The target was a tyrosinase copper-binding domain-containing protein from Alphaproteobacteria.

Target sequence: MKSQETGWLGNMLGWGQRRQMQTCEVLYASAVEMARDPAFFADHGVADNVDGRFDALALVVSLVMRRLNSCGDAGAALSQELFDTMFADMDLSLREMGAGDIGVAKRVRVMAEAFMGRLDAYTAALDDADRKALAAALERNLLRGEETASEGLIDFVFRLERRIAALGDDLLLSGRLTQ

Starting minibinder sequence: NEAEVILEMFGVYLAFKNGTYTKEDRDILKKKYEKFKDFLEKTEATEYEKAVLEKIKEEIEKLE

None of these binders was made or tested; all structures and binding effects were predicted.

The first mutant combined Glu8→Met and Tyr48→Ser in the binder, and computed binding went down relative to the starting design, which remained the baseline. On helix 3, Tyr48 had rested against the target's Met90, Ser93, Met97 and Val104. Serine hydrogen-bonded to the target backbone but kept only Met97 of those packing partners. On helix 1, methionine gave up Glu8's salt bridge to target Arg144. Either loss could have been responsible.

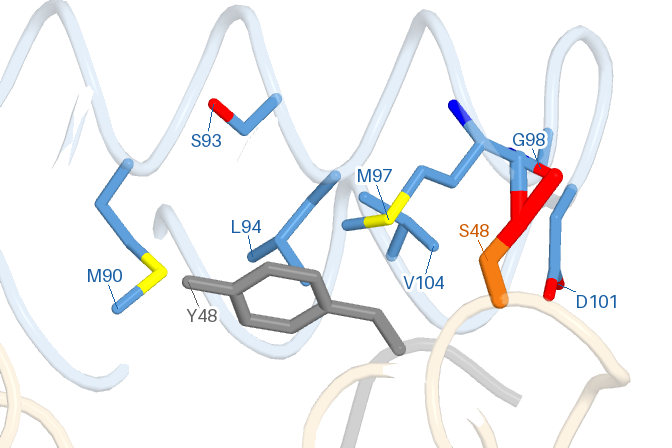
Binder Tyr48→Ser near target Met90, Ser93, Met97 and Val104, with the old side chain in gray, the new one in orange and target residues in blue. The close-ups each come from a single predicted structure, whose polar contacts are dashed; the description keeps to bonds found in a majority of the models.

With Ala3→Ile and Glu44→Asp, the binder underperformed in silico. The larger isoleucine on helix 1 settled against target Val110 and Ala114, which alanine had only grazed, while loop residue 44 stayed at the fringe of target Arg107. Binder Leu7 lost touch with target Phe115, but the contacts offered no clear explanation.

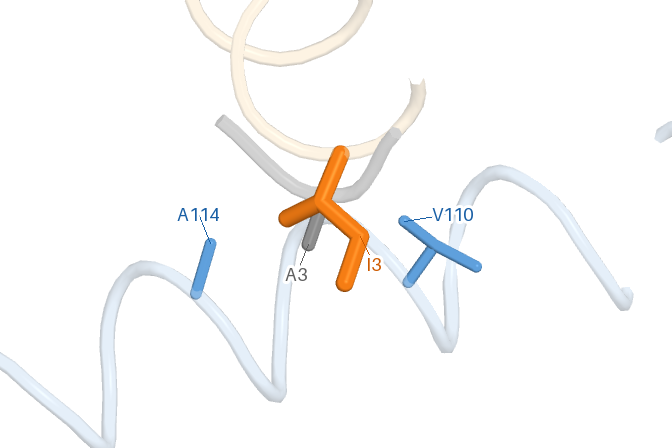
Binder Ala3→Ile beside target Val110 and Ala114.

Pairing Glu2→Leu with Leu40→Val was predicted to impair binding. Glu2, at the start of helix 1, had formed a salt bridge with target Arg107, and Leu40 on helix 2 had brushed the same arginine. Neither replacement made a lasting contact. The missing charge pair was a plausible cause, though the mutations were not tried separately.

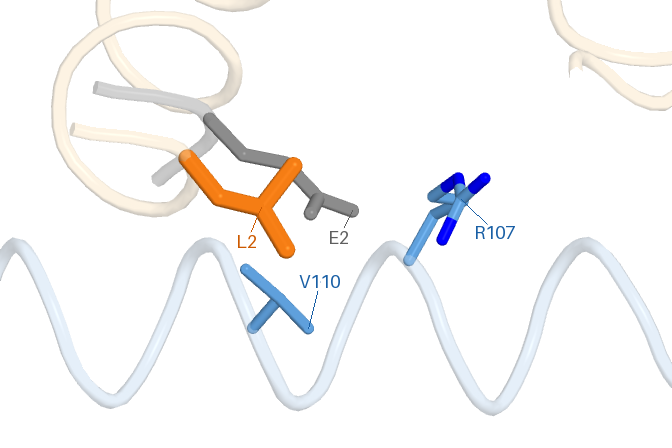
Binder Glu2→Leu near target Arg107 and Val110.

The combination of Phe39→Tyr, Glu47→Asp and Tyr48→Phe was disfavored by the calculation. On helix 3, positions 47 and 48 both lost their backbone hydrogen bonds with target Asp101. The phenylalanine ring lay against target Met90 and Leu94, leaving Ser93, Met97 and Val104 behind, and position 39 on helix 2 lost a marginal contact with target Arg107. Poorer anchoring of helix 3 may have been the cost.

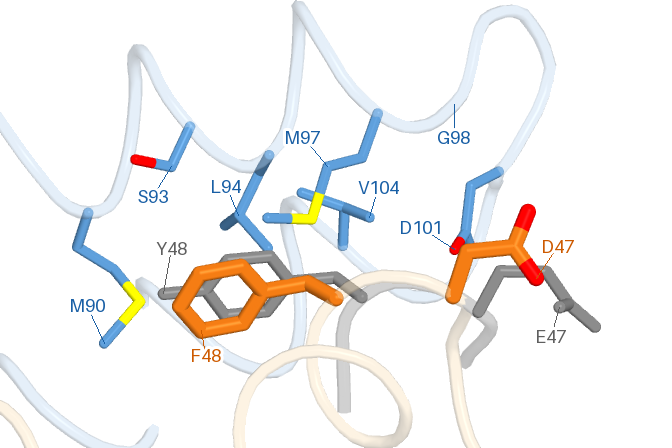
Binder Tyr48→Phe and Glu47→Asp with target residues including Met90, Leu94, Met97 and Asp101.

Lys17→Leu, on its own, lowered predicted affinity. This helix 1 lysine had both leaned on target Asp89 and formed a salt bridge with it. Leucine still touched the aspartate but could not complement its charge, which suggested that proximity alone was not enough here.

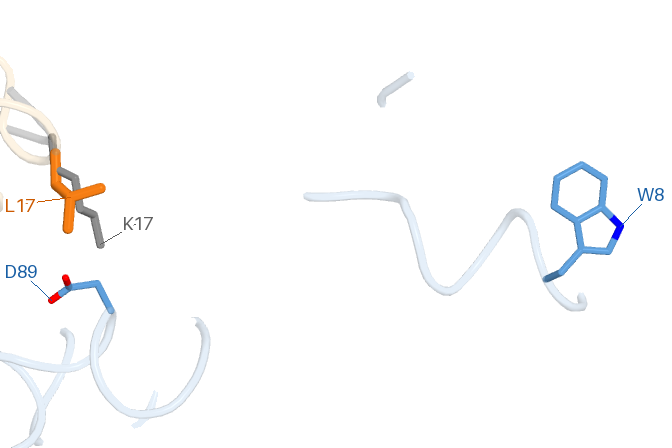
Binder Lys17→Leu near target Trp8 and Asp89.

When Leu7→Asn, Thr46→Pro and Glu47→His were introduced together, computed binding fell sharply. The binder could not be placed reliably on the target, so its new contacts were unknown. Leu7 on helix 1 had occupied a largely hydrophobic patch including target Phe54, Phe87, Met111 and Phe115, probably a poor home for a polar asparagine. Proline could also have distorted the loop where Thr46 had met target Gly103 and Val104, and histidine could have disturbed the contact with target Asp101.

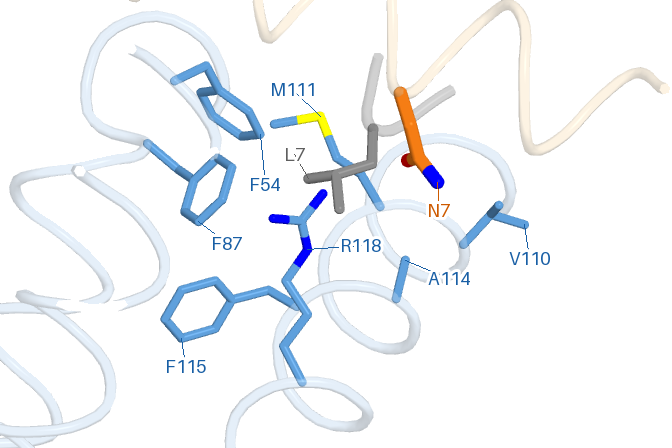
Binder Leu7→Asn among target residues including Phe54, Phe87, Met111 and Phe115.

Lys17→Arg left predicted affinity about the same, and the starting design stayed the baseline. Arginine preserved both the packing and the salt bridge with target Asp89. Set beside the leucine result, this implied that positive charge mattered more at position 17 than the exact shape carrying it.

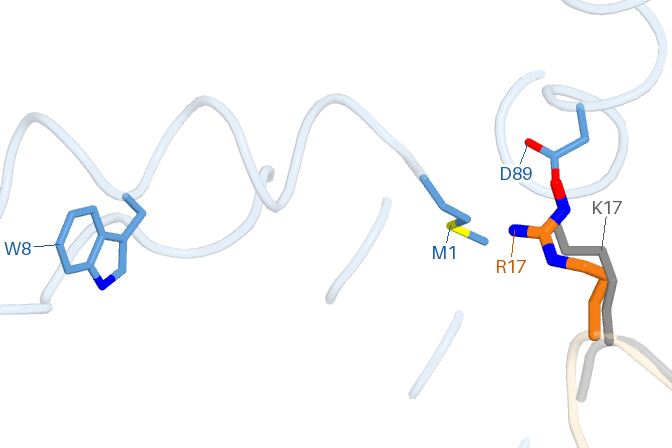
Binder Lys17→Arg near target Met1, Trp8 and Asp89.

The Leu29→Ile mutant underperformed the baseline in silico. Leucine on helix 2 had sat against target Val50, whereas isoleucine hardly reached it. The two side chains are the same size, but isoleucine branches closer to the backbone, a shape that apparently fitted this spot less well.

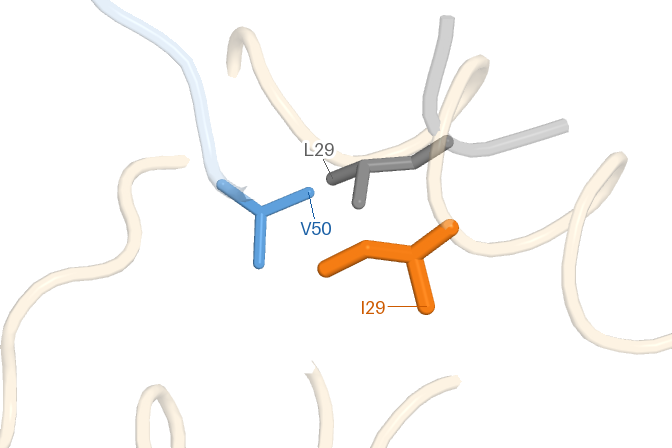
Binder Leu29→Ile beside target Val50.

Glu49→Asp was predicted to improve binding, and this mutant became the baseline. On helix 3, aspartate kept the packing and salt bridge that glutamate had made with target Arg107. Binder Tyr48 now also met that arginine, and binder Phe10 reached target Met86, although other contacts lapsed. The shorter side chain may have held the charge pair with less flexibility to lose. Binder Leu7 parted from target Phe115, as in several rejected mutants, so that loss was a poor guide to outcome.

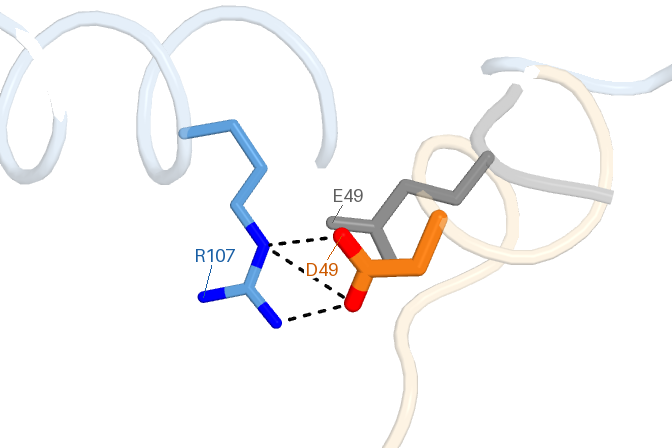
Binder Glu49→Asp beside target Arg107.

Adding Glu8→Arg, Ala15→Met and Thr20→Tyr sent computed binding up, and all three were carried forward. Ala15 on helix 1 had only skimmed target Val50; methionine extended across Val50, Arg53 and Phe54. In the following loop, tyrosine traded a backbone hydrogen bond for packing against target Arg36 and Arg53, whose flat charged groups can suit an aromatic ring. Arg8 touched target Arg144 but lost the salt bridge and brought positive charge near both Arg144 and Arg118. The added packing may have outweighed that repulsion, though no mutation could be credited individually.

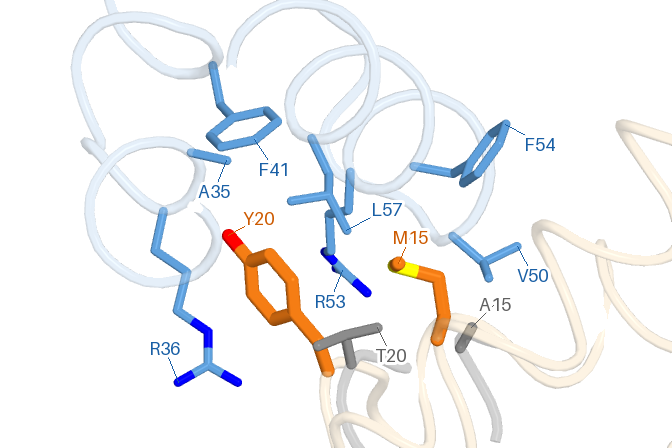
Binder Thr20→Tyr and Ala15→Met with target residues including Arg36, Val50, Arg53 and Phe54.

Phe16→Ile was favored by the calculation and joined the baseline. Neither side chain at this helix 1 position consistently touched the target. Nearby, binder Leu14 exchanged target Met86 for Asp89 and Met90, binder Lys17 gained a hydrogen bond to the Asp89 backbone, and binder Asn18 lost its hydrogen bonds to the target. The benefit was presumably indirect, perhaps through a change in how the helix sat.

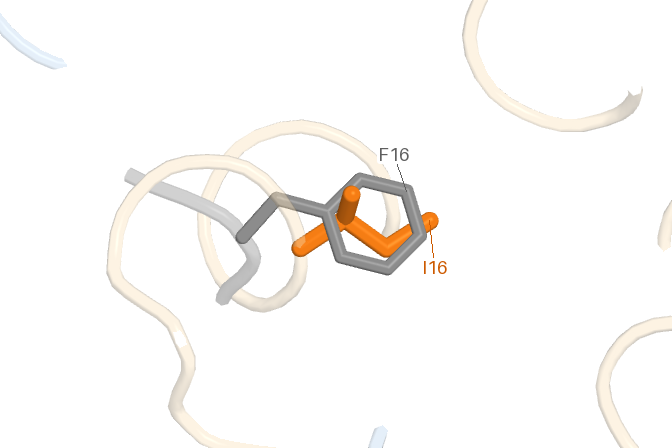
Binder Phe16→Ile, with no target residue close enough to be drawn.

With Ala51→Trp, predicted affinity was lower, and the mutation was dropped. Alanine on helix 3 had contacted target Met97. Tryptophan kept that partner and added Ser93 and Glu96, while binder Tyr13 lost target Met90. The bulky ring's new neighbors were polar, and covering them may have brought more cost than benefit.

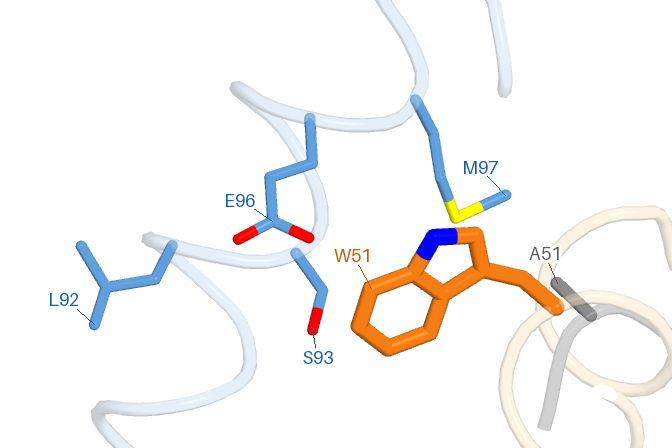
Binder Ala51→Trp near target Leu92, Ser93, Glu96 and Met97.

A mutant carrying Lys30→Val and Glu64→Lys outperformed the baseline in silico and replaced it. Neither position, on helix 2 and at the C-terminus respectively, engaged the target before or after. Binder Leu7 and Phe10 both gained contact with target Phe87, and binder Leu14 returned to target Met86. Better seating of helix 1 was a possible reason, but the contacts did not reveal how these mutations would cause it.

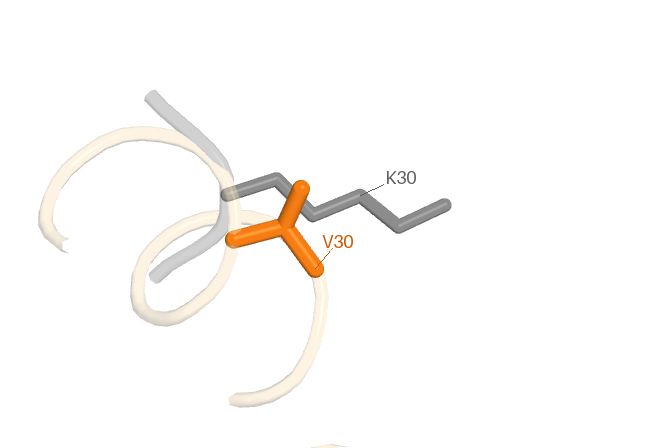
Binder Lys30→Val, with no target residue near enough to appear.

Tyr13→His together with Leu14→His brought computed binding down, leaving the baseline unchanged. Tyr13 had hydrogen-bonded to target Asp91 and touched Leu94, while its replacement met Asp89 instead. His14 made hydrogen bonds to target Tyr28 and the Met86 backbone but surrendered leucine's packing against Phe54 and Met86. The new polar contacts apparently did not repay what helix 1 lost.

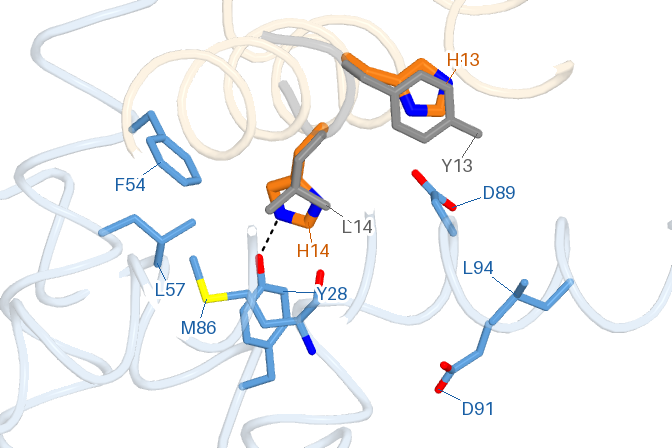
Binder Leu14→His and Tyr13→His with target residues including Tyr28, Phe54, Met86, Asp89 and Asp91.

Combining Phe10→His, Asp25→Glu and Ala51→Ser was predicted to impair binding, and none was kept. Position 10 on helix 1 retained target Met111 but swapped Phe87 for Met90, and position 51 held on to target Met97 but lost Leu94. On helix 2, glutamate preserved Asp25's salt bridge to target Arg53 and its hydrogen bond to the Val50 backbone. Added polarity at the hydrophobic contacts seemed the likelier cause, although it was not isolated.

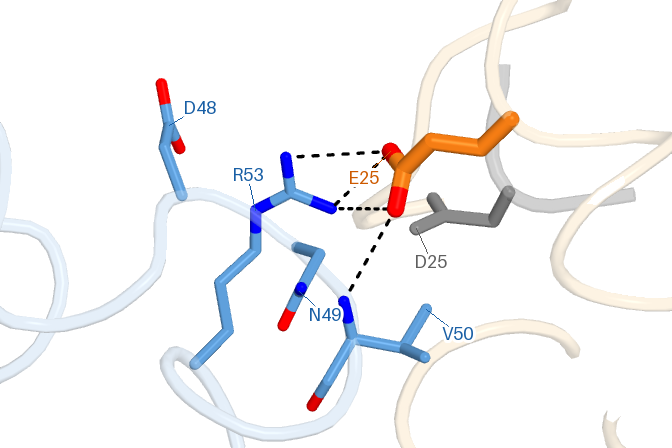
Binder Asp25→Glu near target Asp48, Asn49, Val50 and Arg53.

The best design overall carried Glu8→Arg, Ala15→Met, Phe16→Ile, Thr20→Tyr, Lys30→Val, Glu49→Asp and Glu64→Lys. Its predicted affinity was far higher than the starting design's, and its interface was modelled with confidence.

Final sequence: NEAEVILRMFGVYLMIKNGYYTKEDRDILVKKYEKFKDFLEKTEATEYDKAVLEKIKEEIEKLK

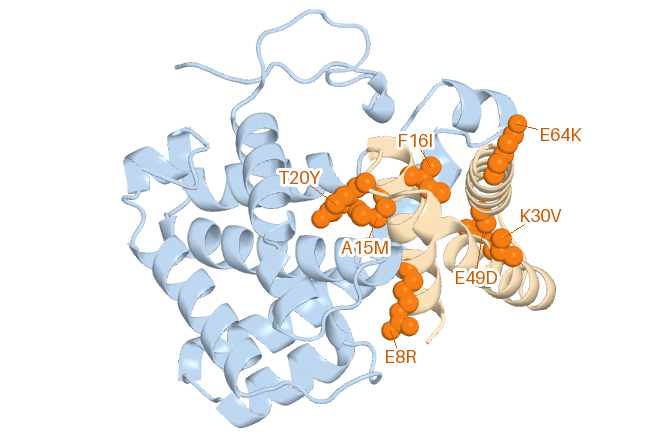
The final complex, with the target in pale blue, the binder in pale orange and side chains that differ from the start as orange spheres.

Against this target, the predictions favored a hydrophobic face on binder helix 1, with Ile6, Leu7, Phe10, Leu14 and Met15 covering the surface around target Phe54, Phe87 and Met111. Tyrosines at binder positions 13, 20 and 48 extended the interface, the last reaching target Ala99, Val104 and Arg107. Leucine was preferred to isoleucine at binder position 29, against target Val50, and a small alanine suited position 51, against target Leu94 and Met97.

Around that core, the favored designs matched charges: lysine or arginine at binder position 17 for target Asp89, an acid at 25 for target Arg53, lysine at 32 for target Asp51, and aspartate rather than glutamate at 49 for target Arg107. The calculations argued against removing the charge at binder position 17 or placing a bulky ring at 51. Less certainly, since those mutations came in combinations, they also argued against replacing Tyr48 or putting polar side chains at binder positions 7, 10 and 14.